Researcher: The target is a bacterial CBS domain-containing protein: MKSRTVDSIMLPCPENLPLTPSVASGEKIVRAVELMIGHNLDRIAVIRDRRAIGMVRLEEAFKELGLEMPVPGNPE

The starting nanobody, numbered sequentially, is: QVQLQESGGGLVQAGGSLRLSCAASGTTDKILIMGWYRQAPGKEREFVATITRVGSTKYADSVKGRFTISRDNAKNTVYLQMNSLKPEDTAVYYCAVLVVTDELIRYWGQGTQVTVSS

In silico complex, binder last:
Amino acid sequence: MKSRTVDSIMLPCPENLPLTPSVASGEKIVRAVELMIGHNLDRIAVIRDRRAIGMVRLEEAFKELGLEMPVPGNPE
Amino acid sequence: QVQLQESGGGLVQAGGSLRLSCAASGTTDKILIMGWYRQAPGKEREFVATITRVGSTKYADSVKGRFTISRDNAKNTVYLQMNSLKPEDTAVYYCAVLVVTDELIRYWGQGTQVTVSS
Repeated sequence: MKSRTVDSIMLPCPENLPLTPSVASGEKIVRAVELMIGHNLDRIAVIRDRRAIGMVRLEEAFKELGLEMPVPGNPE
Repeated sequence: QVQLQESGGGLVQAGGSLRLSCAASGTTDKILIMGWYRQAPGKEREFVATITRVGSTKYADSVKGRFTISRDNAKNTVYLQMNSLKPEDTAVYYCAVLVVTDELIRYWGQGTQVTVSS
């Protein structure tokens, strides 16, 4: 599936996850990656009907897209 | 649609330093991550360092404290400062970029040889 969405890889939303920025349910995984990299985040909320229904982790998004480039943000 | 031009490789004695550069051209406004990989003879290509558009970095354990990645966003150029070089660092070093379109696409440079003599 070329256009796999965040719904296919989302995880339960932790209670303290910031809701801004976020991606909508049904959004492409590529867009979630773009947003996370641009905001230096390792995770992002998934929203449906103005409510958080899950989250996506950057590492899982890379894995789902078949990318083996290491994820930025390793402890230094 | 992205072309990469690497430079700065060469021969250096152990303990020396080199600085690699990789200039990206073409549709560079969509580059999310730039980085360096290396491949020694008879070994698989391995990760060295990455830097994101916003400056977040990651390094392989074997190079931490010795190598520093940086970028000049205005020139779409990524650099690798390599200090305290060891013979084990001998490899072809490849620039790589991750570009976002409707998908994520990785582009590779042609590589530049780094040889560290003892």

Modeller: All structures and effects here come from computation rather than experiment.

Researcher: The first step pairs T50->V in CDR2 with L104->I in CDR3. T50 rests on the target's M69, and L104 on its V30, V33, L65 and L67.

Modeller: Computed binding goes down sharply. The nanobody docks differently, with V50 on target F62 and I104 retaining only L65. Isoleucine branches nearer the backbone, which may suit that hydrophobic patch poorly.

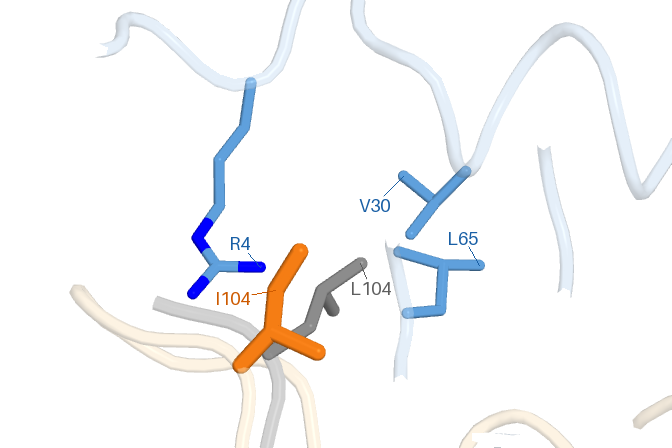
L104->I near target R4, V30 and L65, with the old side chain gray, the new one orange and target residues blue. Throughout, dashed lines are the polar contacts of just the one model drawn; only those that persist from model to model count as bonds in the text.

Researcher: What about T52->I, S56->F and Y59->F in CDR2? T52 touches the target's I37 and P72, S56 hydrogen-bonds to its N40, and Y59 grazes its N74.

Modeller: That is predicted to be strongly deleterious. The pose shifts, I52 keeps only target I37, and both phenylalanines make scant contact. Losing hydrogen bonds to target N40 and R31 may contribute.

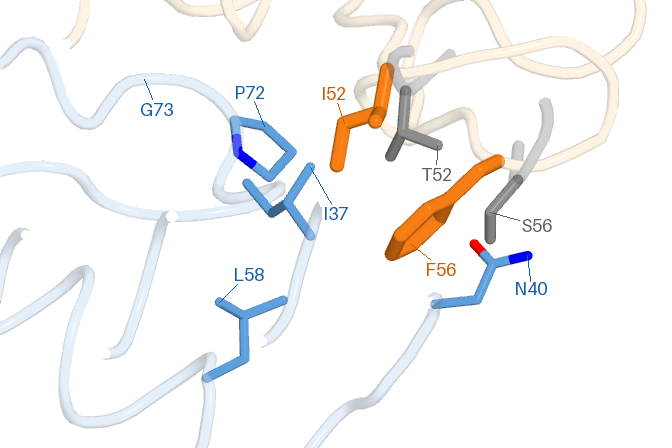
S56->F and T52->I near target I37, N40 and P72.

Researcher: And L32->S, D102->L and L104->W? L32, in CDR1, lies against the target's E34 and I37, D102 skims its K28, V30 and R31, and L104 covers the hydrophobic patch.

Modeller: Predicted affinity decreases greatly. In a different pose, S32 hydrogen-bonds to target E34 but leaves I37, while W104 reaches only V30 and L65. The polar bond probably cannot replace the lost packing.

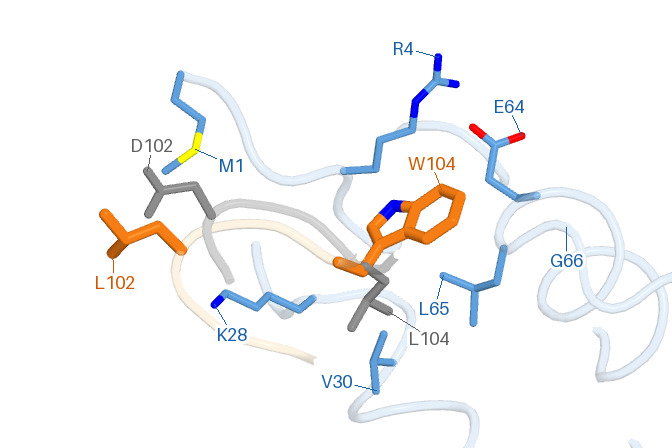
L104->W and D102->L near target K28, V30 and L65.

Researcher: Next come L32->H, I33->L and A96->M. L32 meets target E34 and I37, I33 meets F62, M69 and P72, and A96 hardly reaches M69.

Modeller: This is expected to be a much weaker binder. The pose moves, putting L33 on target I37 and P70, with M96 contributing little. H32 hydrogen-bonds to target E34 but abandons I37, as serine does, a possible shared cause.

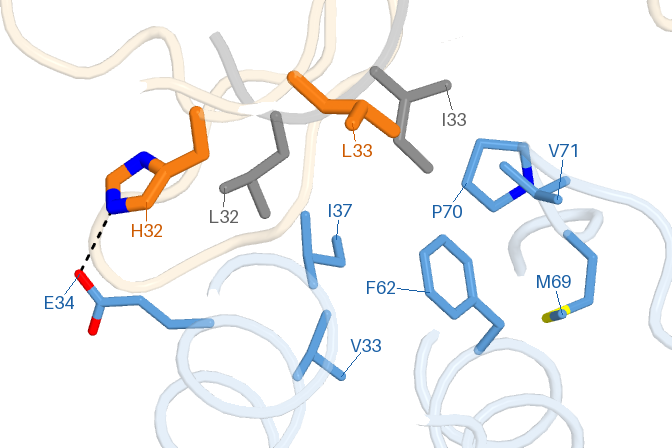
I33->L and L32->H near target E34, I37 and P70.

Researcher: How about S56->T, Y59->Q and L98->N? S56 bonds to target N40, Y59 brushes N74, and L98 in CDR3 sits against F62, L67 and M69.

Modeller: Computed binding goes up, making this the template. T56 keeps the bond and packs against target N40 and P72, while the nanobody's R53 gains a salt bridge to target E34. These gains may outweigh N98's reduced packing. Q59 has no steady contact.

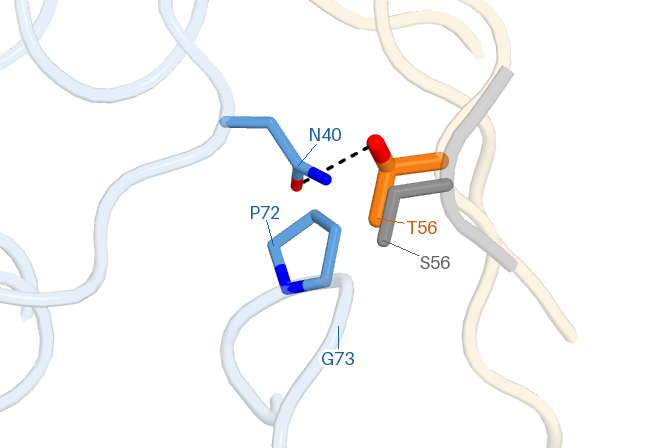
S56->T near target N40, P72 and G73.

Researcher: Then T56->S and N98->L reverse two mutations, alongside R106->P in CDR3. T56 holds target N40 and P72, while N98 and R106 only graze its M69 region.

Modeller: Predicted affinity increases, so the template now carries Y59->Q and R106->P. The pose shifts, and S56 barely reaches target N40. L98 and P106 both pack against target M69, and framework Y37 hydrogen-bonds to the backbone of target P70. Nonpolar company probably suits the methionine.

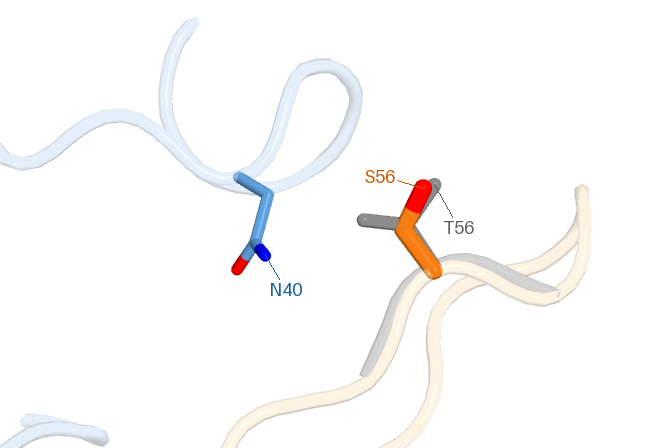
T56->S beside target N40.

Researcher: What of L98->P with V100->T? L98 contacts the target's M69, and V100 its E34.

Modeller: They are expected to hurt badly, and no reliable pose emerges. Proline removes a backbone hydrogen-bond donor and could distort the base of CDR3, though threonine may share the blame.

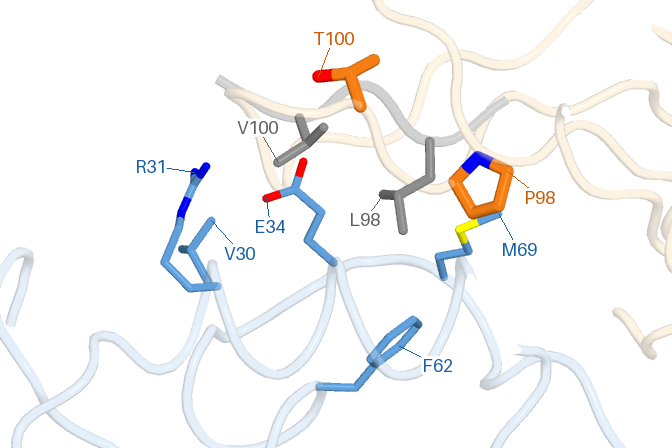
L98->P and V100->T overlaid on the template's pose, near target E34, F62 and M69.

Researcher: Suppose we take Q59->Y and P106->Q. Q59 now makes a backbone hydrogen bond with target N74, and P106 leans on target M69.

Modeller: The pair is predicted to be deleterious. Q106 packs against target E68 and M69 and bonds to their backbone, but Y59 loses steady contact, and the nanobody's K58 leaves target N40. Those losses may outweigh the new bonds.

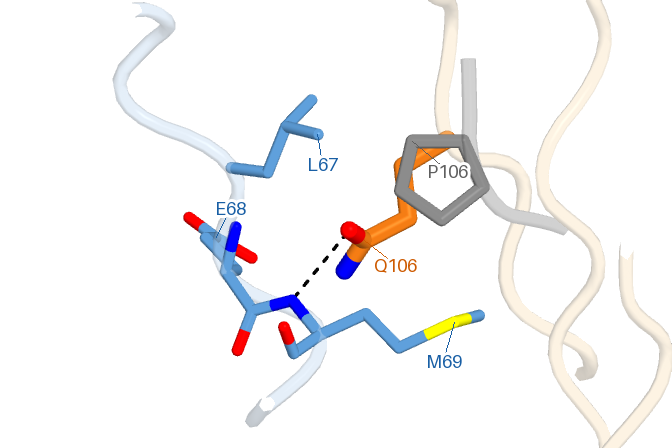
P106->Q near target L67, E68 and M69.

Researcher: And L32->T, T52->I and D102->R? L32 packs against target E34 and I37, T52 brushes I37, and D102 skims V30 and R31.

Modeller: Computed binding goes down steeply, with no dependable pose to inspect. Threonine offers less nonpolar surface than leucine, and arginine could repel target R31, but both explanations are conjecture.

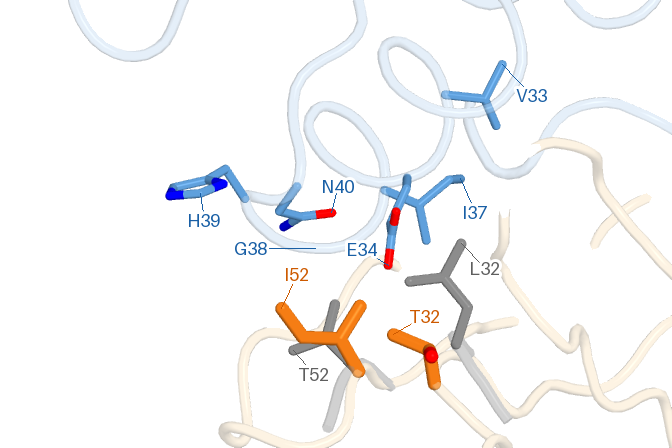
L32->T and T52->I overlaid on the template's pose, near target E34, I37 and N40.

Researcher: This step combines L32->A, D102->T and E103->Y. L32 covers target E34 and I37, while the two acidic residues only graze the area around target V30.

Modeller: Expect a far weaker binder, again without a trustworthy pose. Alanine may be too short to reach target I37, although removing two negative charges could also matter.

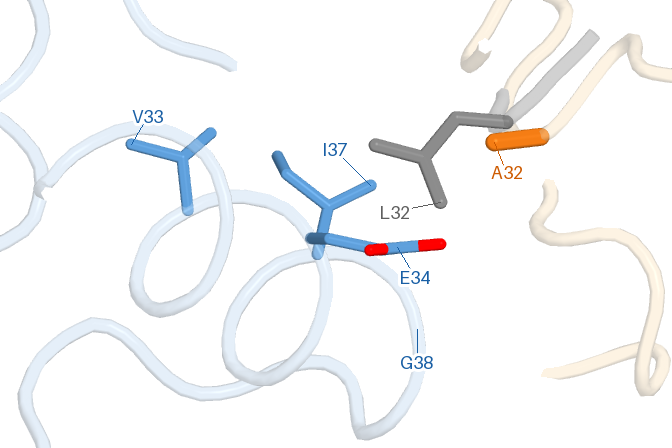
L32->A overlaid on the template's pose, near target E34 and I37.

Researcher: What about D102->E with P106->Q? D102 lightly touches target V30 and R31, and P106 rests on M69.

Modeller: Predicted affinity decreases. E102 forms a salt bridge with target K28, and Q106 again bonds to the backbone of target E68 and M69. Yet Q59 loses its bond to target N74, even though it is unchanged. Proline may help maintain the arrangement that allows this distant contact.

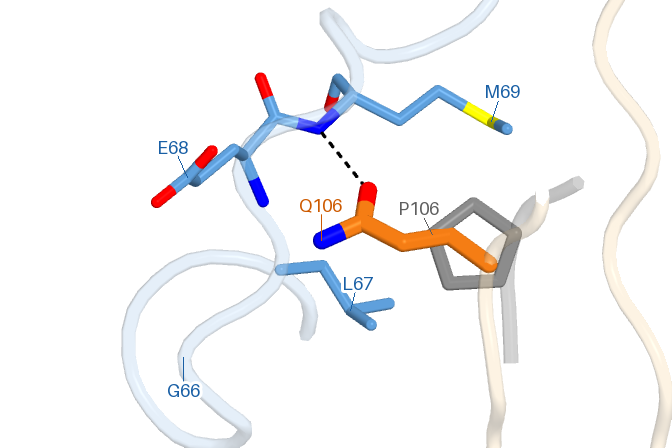
P106->Q near target G66, L67, E68 and M69.

Researcher: Now S56->K, T57->I and K58->M in CDR2. The first two barely reach the target's N40, and K58 packs against it.

Modeller: These are expected to hurt. K56 bonds to the backbone of target G73, M58 meets V71 and P72, and I57 finds no steady partner. The pose shifts and framework Y37 loses its bond to target P70, which may cost more than is gained.

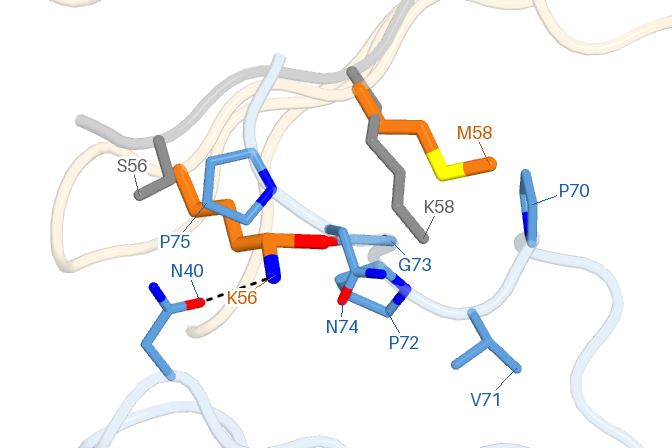
K58->M and S56->K near target N40, V71, P72 and G73.

Researcher: How do T50->L, T52->S and S56->D fare? T50 contacts target P72, T52 grazes I37, and S56 grazes N40.

Modeller: Computed binding goes down, although all three new residues pack against target P72. The nanobody loses contacts with target N40 through K58, G73 through F47, and N74 through Q59. Crowding around the proline may loosen its hold on that loop.

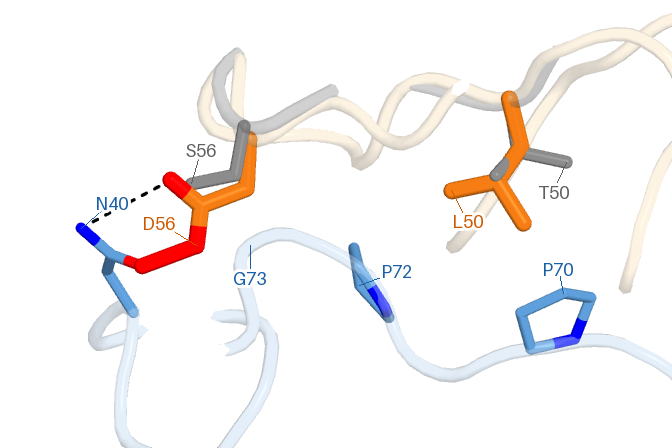
S56->D and T50->L near target N40, P70 and P72.

Researcher: Consider L32->V and L104->V. L32 sits on target E34 and I37, and L104 on V30, V33 and L67.

Modeller: Predicted affinity decreases sharply, and the pose is too uncertain to interpret. Both positions stay hydrophobic, so leucine's length and shape probably matter at one or both.

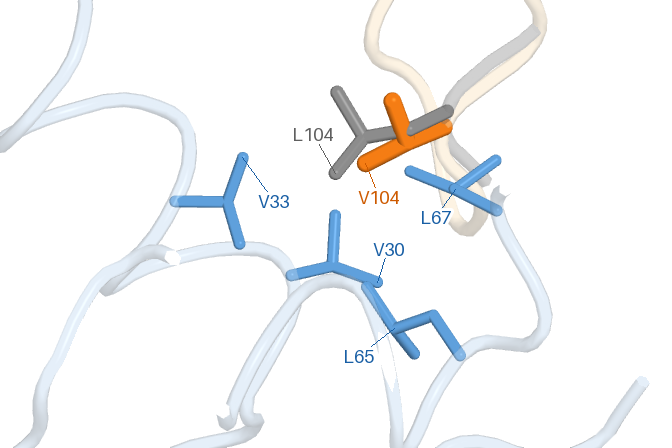
L104->V near target V30, V33, L65 and L67.

Researcher: And S56->G with L104->Y? S56 skims target N40, while L104 contacts V30, V33 and L67.

Modeller: The combination is predicted to be highly deleterious. The nanobody docks differently, with G56 making little contact. Y104 meets target S3, I29, V30 and L65 and forms backbone hydrogen bonds, but leaves V33 and L67. Like tryptophan, it may be too bulky for leucine's place.

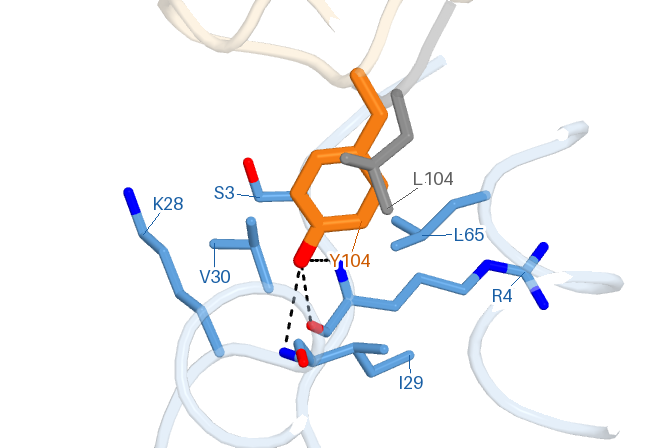
L104->Y near target S3, R4, I29, V30 and L65.

Researcher: What about I33->L with S56->A? I33 now touches target I37, and S56 only brushes N40.

Modeller: This is expected to be a stronger binder and becomes the template. L33 spans target I37 and P72, while A56 packs against N40. Both seem to improve the fit, though their effects cannot be separated. I33->L also appears in the unfavorable fourth step, so its companions or the earlier template probably explain that result.

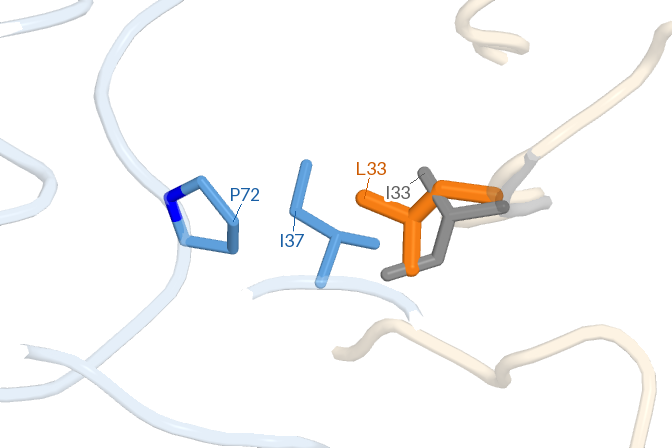
I33->L near target I37 and P72.

Researcher: Which design is best overall?

Modeller: That last template, carrying I33->L, S56->A, Y59->Q and R106->P. Its modelled interface is confident, and its predicted affinity is far above the start's: QVQLQESGGGLVQAGGSLRLSCAASGTTDKILLMGWYRQAPGKEREFVATITRVGATKQADSVKGRFTISRDNAKNTVYLQMNSLKPEDTAVYYCAVLVVTDELIPYWGQGTQVTVSS

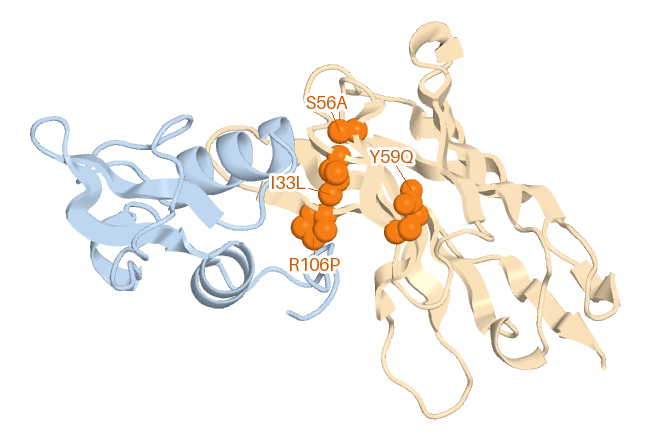
The final complex, with the target pale blue, the nanobody pale orange and side chains differing from the start as orange spheres.

Researcher: So what does this target want from a binder?

Modeller: The predictions favor well-fitted nonpolar side chains against its helical surface: L32 on target E34 and I37, V100 on E34, and L104 on V30, V33 and L67. Every replacement of L32 or L104, whether smaller, differently branched, polar or aromatic, accompanies a large drop in computed binding, though always with other mutations.

Along the target's loop from E68 to N74, they favor L98 and P106 on M69, and L33, T50 and F47 around P72. Framework Y37 and W108 add hydrogen bonds to that loop's backbone, while Q59 and D61 hold target N74. A small alanine at nanobody position 56 suits target N40.

They disfavor bulky or charged residues at nanobody position 56, proline at 98 and glutamine at 106, at least in the combinations tried. Avoid gaining a hydrogen bond or salt bridge at the expense of the leucine packing or the hold on the target's loop.